# Side-chain replacements in a minibinder against a phage tail assembly protein

The target is a phage tail assembly protein from Pseudomonadota.

Target sequence: MSKQATAEVELDSPIKRDGGDVTTLTLRKPMSGELRGLSLADLLNLEVDAITRVLPRISTPVLTEQEARNMDPADLVACGGEISSFLLPKRLKG

Starting binder: SEEVSEEDEEELIQEILLLRKLIRNISKKIKRVSKMEGSERRDKVIEKLMEVKEKYIEILEALQ

In silico complex, binder last:
């Protein structure tokens, strides 16, 4: 059955919003358009700037750039890990 | 198949080299974060970095 590749990340530090905290992000596999201006190597190396720029493009709920920049570092790395799993070449995904 | 094209062999070599570099770079990040003042927040960052590093190592070992 066709399923969009997604991953969920439970946030240790919920993102504050007026309508209630965001405690979980659903991330989808970034497509080429969402990777525009970003380095695959930077994402695979868990570079903070790359992760924070891609998150607003692939998250549900949709994050603002400021929200992504202000995320707890451990949560950001967790997101980066899921993103790197989407981006590894097929042969490298164990 | 036991036969491997030149393109497949070169691709495998490049993937191994990529993984080794990724592992080295993540190890440097862990070392840098470990020098920060100890805290639950720092320890959690290290934990998450280690999880990614372990995934890359596991893949690399499967290729060799």

Binding was never measured; all structures and outcomes here are computed predictions.

## L22T

Binder L22, in the first helix, rests against target L44 and N45. The modelled L22T variant appears to be a weaker binder. Threonine reaches only L44, which binder L18 now also meets. The shorter, more polar side chain probably covers this patch less well.

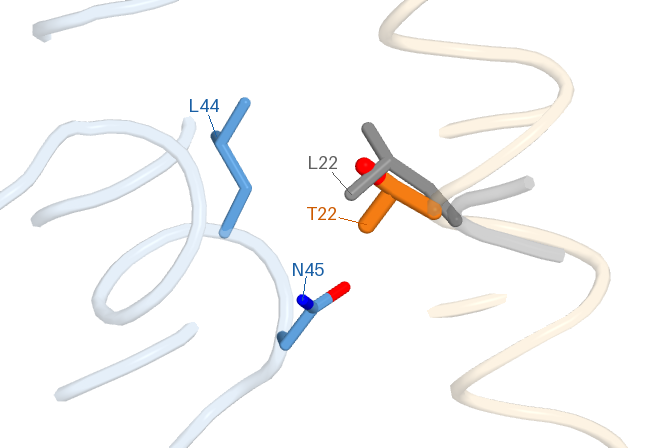
L22T beside target L44 and N45, with the old side chain gray, the new one orange and the target blue. Throughout, dashed lines are the polar contacts of just the one model drawn; the discussion ignores those that don't recur across predictions.

## E15Y + N25L + I59N

Binder E15 forms a salt bridge with target R91 and touches L92. N25 hydrogen-bonds to target N45, and I59, in the second helix, meets target L92. This step brings a large predicted regression. Y15 contacts target P89 and L92 and hydrogen-bonds to the P89 backbone, L25 touches N45 without a hydrogen bond, and N59 has no stable partner. Lost polar pairing and lost nonpolar cover may both contribute.

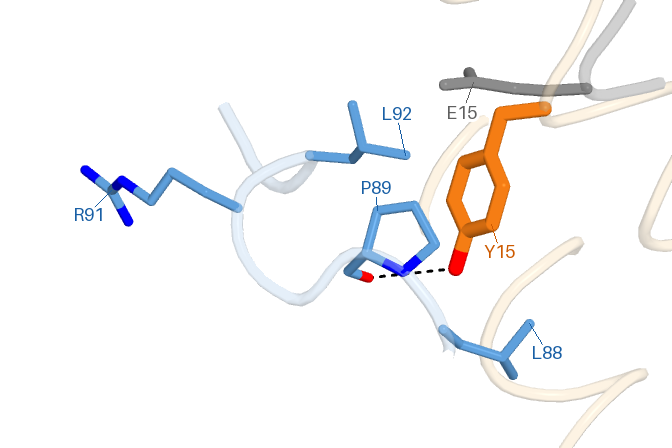
E15Y with target L88, P89, R91 and L92.

## E11D

Binder E11 only grazes target R91. E11D is predicted to leave binding essentially unchanged. Aspartate keeps both the charge and the marginal contact, so the shortening probably matters little.

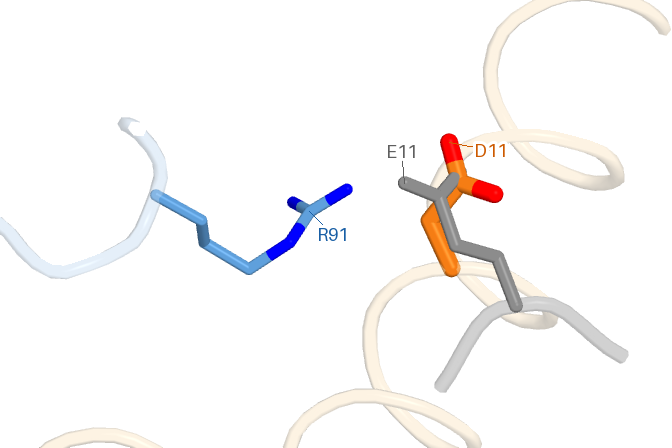
E11D near target R91.

## L18H + K48Y + V52M

Binder L18 brushes target L44, K48 lies along target A74, V77 and A78, and V52 meets target L46. The variant is dropped, as it is expected to bind far worse. Its placement on the target is too uncertain for contacts to explain why.

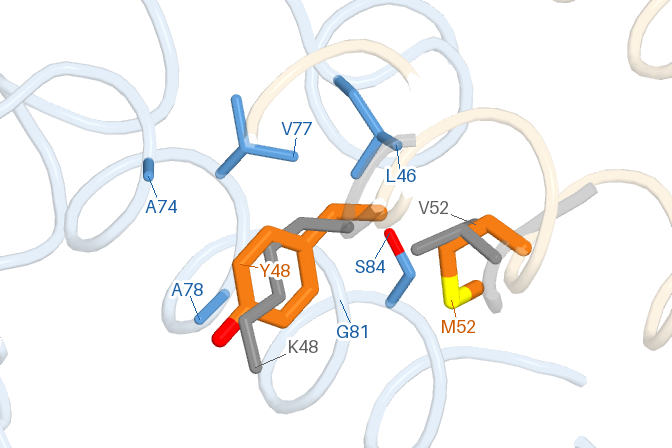
K48Y and V52M with target L46, A74, V77, A78, G81 and S84.

## E15Q

This replacement removes the charge of binder E15, which pairs with target R91 and touches L92. It makes little difference to predicted binding. Glutamine keeps only the L92 contact, suggesting that the salt bridge is dispensable.

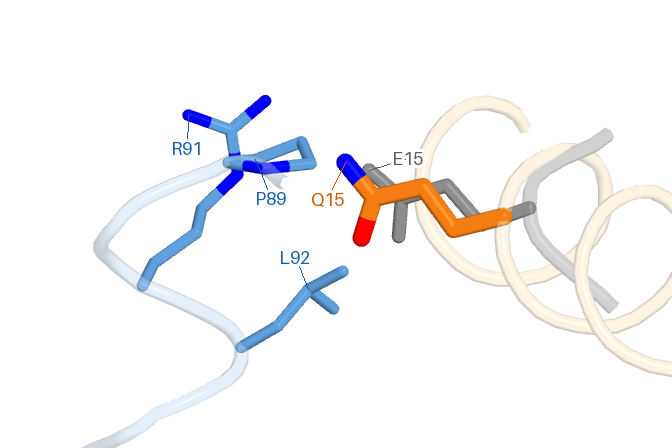
E15Q with target P89, R91 and L92.

## L19A + K21S + L63Y

Binder L19 meets target L92, L63 meets both R91 and L92, and K21 has no consistent partner. Against the best design so far, this step lowers predicted binding. A19 loses its contact, Y63 retains only L92, and S21 brushes target N45. Thinner cover around R91 and L92 is a plausible cause.

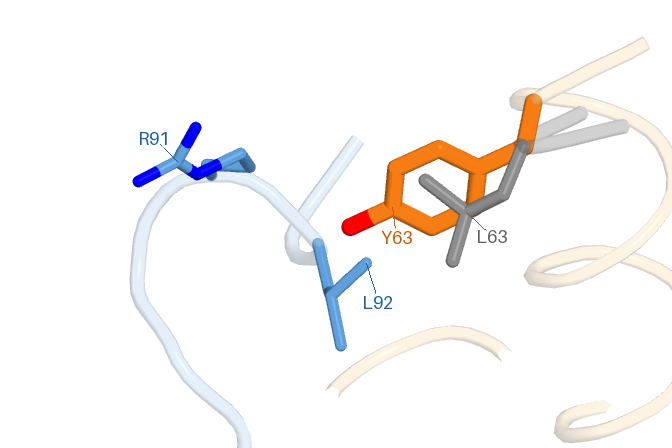
L63Y with target R91 and L92.

## K29P

Binder K29 hydrogen-bonds to the backbone of target N45 and forms a salt bridge with E47. The modelled variant appears to be a much weaker binder. Proline makes neither interaction and, lacking a backbone NH, may also distort the first helix.

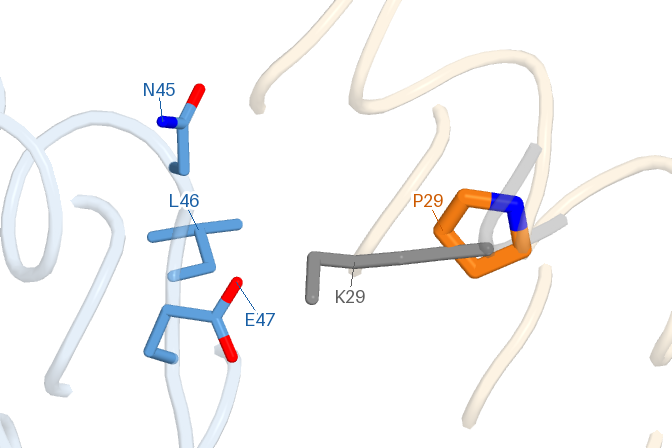
K29P with target N45, L46 and E47.

## D8E + L19S + K48E

Binder D8 grazes target R91, L19 touches target L92, and K48 lies along target A74, V77 and A78. The prediction is a regression from the best design so far. E8 and S19 have no stable contacts, E48 keeps the lysine's partners, and binder I59 gains target L88. Shrinking L19 may again be costly, but so may the charge reversal at 48.

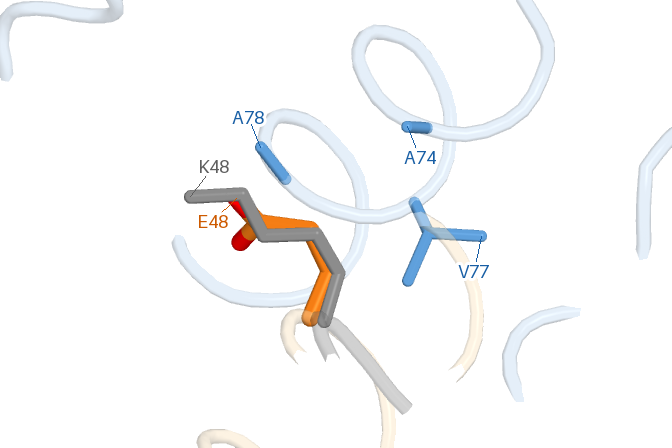
K48E with target A74, V77 and A78.

## K44L

Binder K44 forms a salt bridge with target D12. K44L is predicted to leave binding about the same. Leucine only skims target D12 and A74, so the ion pair probably contributes little.

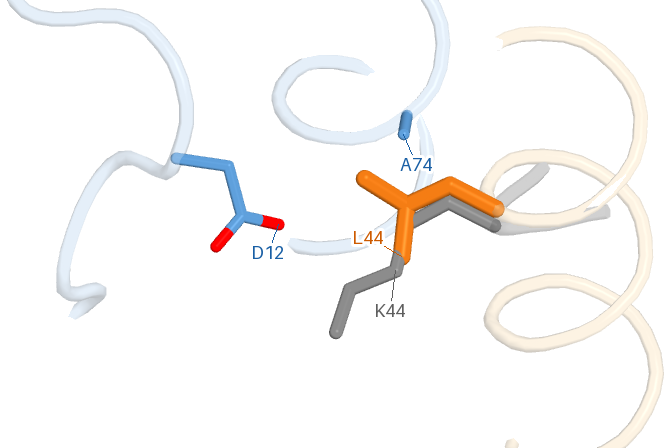
K44L near target D12 and A74.

## L49Y

Binder L49 rests on target V77. The L49Y variant is expected to bind better and becomes the best design so far. Tyrosine keeps V77 and also reaches target L46. Its ring probably buries more nonpolar surface by spanning the two.

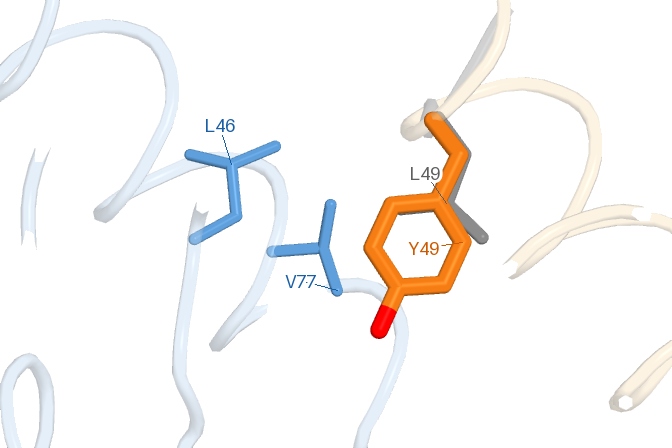
L49Y with target L46 and V77.

## E15M + K29F + Y49W

Binder E15 contacts target R91 and L92, K29 pairs with target E47, and Y49 spans target L46 and V77. Together, the replacements make predicted binding far weaker, so the L49Y design stands. The complex cannot be modelled reliably, leaving the cause unresolved.

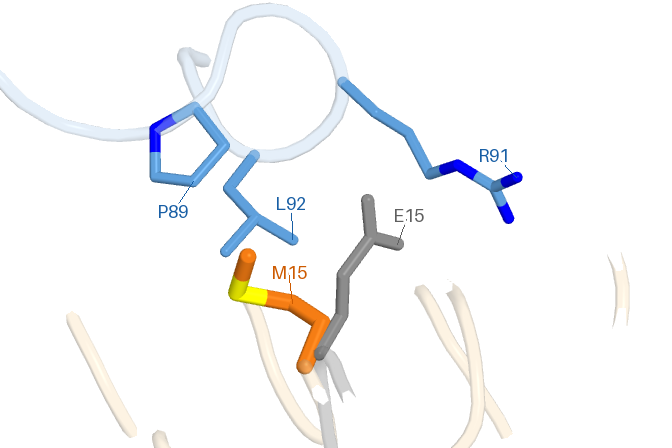
E15M with target P89, R91 and L92, with the variant superimposed on the earlier design's pose.

## L12N + V45L + K55M

Binder V45 sits against target P73 and A74, while L12 and K55 now only brush target R91 and S85, respectively. Against the best design so far, this step improves predicted binding, and all three replacements are carried forward. Binder L45 meets target P73 and V77, M55 lies on target S84 and S85, and N12 still grazes R91. Binder Y56 also settles against S84, while E15 fits less closely against R91 and L19 leaves target L92. A closer fit along the second helix may explain the gain, though no replacement is isolated.

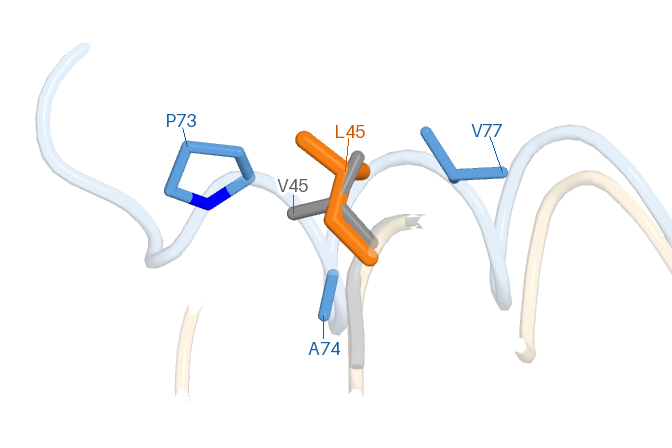
V45L with target P73, A74 and V77.

## E15Y + L22F + I59M

Binder E15 pairs with target R91 and, like I59, touches L92; L22 meets target L44 and N45. The modelled variant appears no different as a binder and is not kept. Y15 covers target L88, P89 and L92, M59 reaches L88, L92 and K93, and F22 keeps the leucine's partners. The contacts do not explain why wider cover brings no gain.

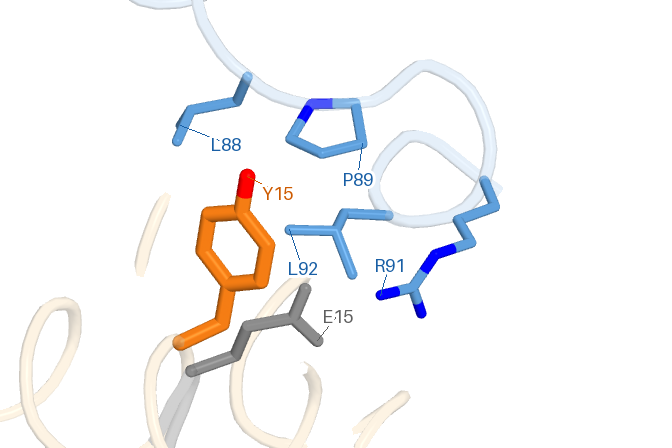
E15Y with target L88, P89, R91 and L92.

## L19F

Binder L19 now has no consistent target contact. The prediction for L19F is essentially no change from the best design so far. Phenylalanine reaches target L88 and L92, and binder M55 gains L88 while Y56 loses it. Contact may be redistributed more than increased.

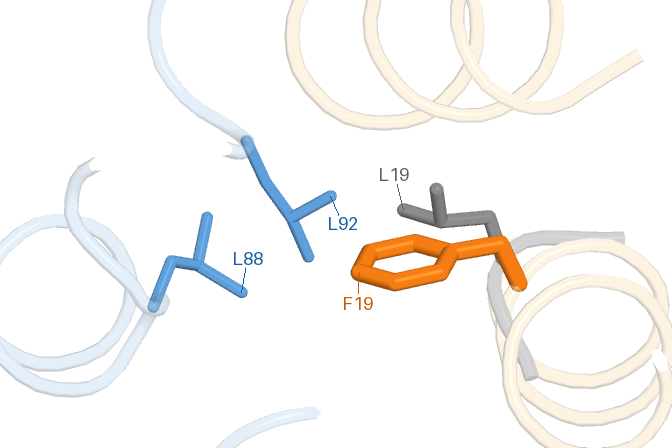
L19F with target L88 and L92.

## D8Q + E15L + I59M

Binder D8 has no stable partner, E15 pairs with target R91 and touches L92, and I59 also meets L92. This step is predicted to strengthen binding, and all three replacements are retained. L15 gives up the salt bridge and rests on target P89 and L92, M59 reaches L88, L92 and K93, and Q8 grazes R91. Aliphatic side chains seem to suit this largely nonpolar patch. M59 also appeared in a neutral variant, so it cannot be credited alone.

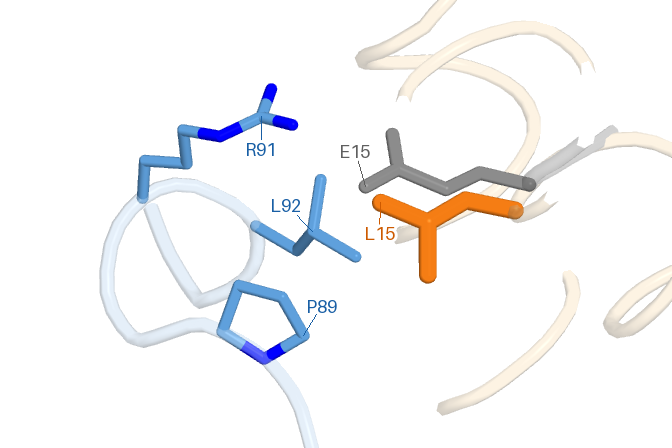
E15L with target P89, R91 and L92.

## V52K

Binder V52 touches target L46. The V52K variant is expected to bind worse and is dropped. Lysine keeps L46, reaches target G81, and hydrogen-bonds to the G81 backbone, S84 and S85; binder Q8, L18 and N25 also gain contact. However, binder Y56 loses its hydrogen bond and contact with S84, and M55 loses S85. Displacing these neighbours and partly burying a charge probably outweigh the new bonds.

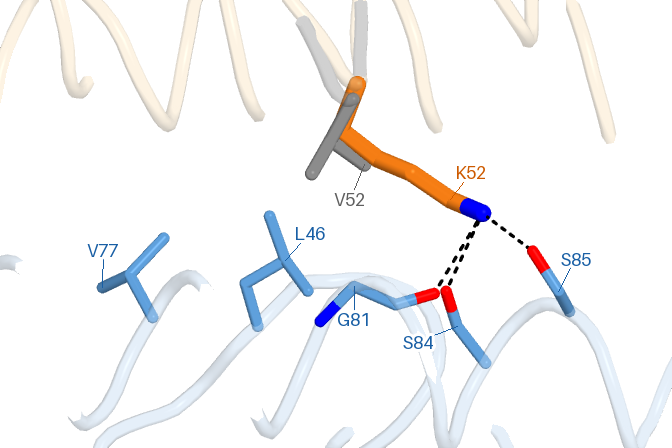
V52K with target L46, V77, G81, S84 and S85.

## I26V + V52Q + M55F

Binder I26 and V52 both touch target L46, and M55 lies on target S85. These replacements make predicted binding far weaker. V26 hardly reaches L46, F55 keeps S85, and Q52 keeps L46 while hydrogen-bonding to target S84. Binder Y56 again loses S84, suggesting competition from position 52, although reduced cover of L46 may also contribute.

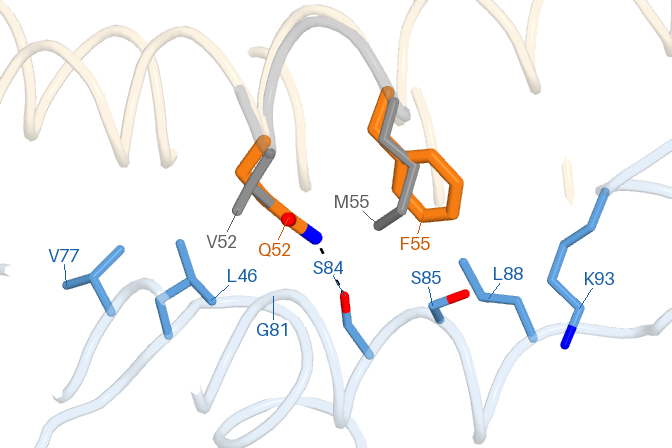
V52Q and M55F with target L46, V77, G81, S84, S85, L88 and K93.

## The resulting design and the target's preferences

The best design overall carries D8Q + L12N + E15L + V45L + L49Y + K55M + I59M. It is predicted to bind far better than the starting binder, with a confidently modelled interface.

Final binder: SEEVSEEQEEENIQLILLLRKLIRNISKKIKRVSKMEGSERRDKLIEKYMEVKEMYIEMLEALQ

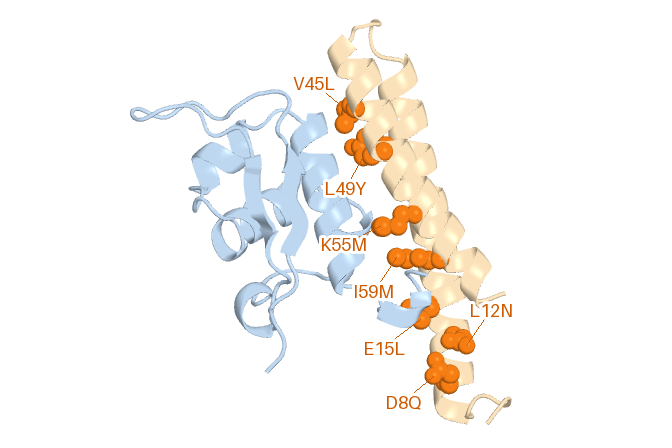
The final complex, with the target pale blue, the binder pale orange and side chains that differ from the start as orange spheres.

The predictions favor nonpolar cover of the target's hydrophobic patches. Around target L44, L46 and V77, they favor a large hydrophobic residue at binder position 22, isoleucine at 26, leucine at 45, a compact valine at 52 and tyrosine at 49, the only replacement to help on its own. Around target L88, P89 and L92, they favor aliphatic side chains at binder positions 15, 59 and 63, with methionine at 55 on nearby S85. Most of these preferences rest on combined replacements.

Among polar contacts, the predictions favor keeping binder K29 opposite target E47 and Y56 hydrogen-bonded to target S84 and the L44 backbone, and possibly N25 with target N45. The salt bridges from binder positions 15 and 44 appear expendable. The models argue against proline at 29, threonine at 22, long polar side chains at 52 that compete for S84 and, less certainly, small residues at 19.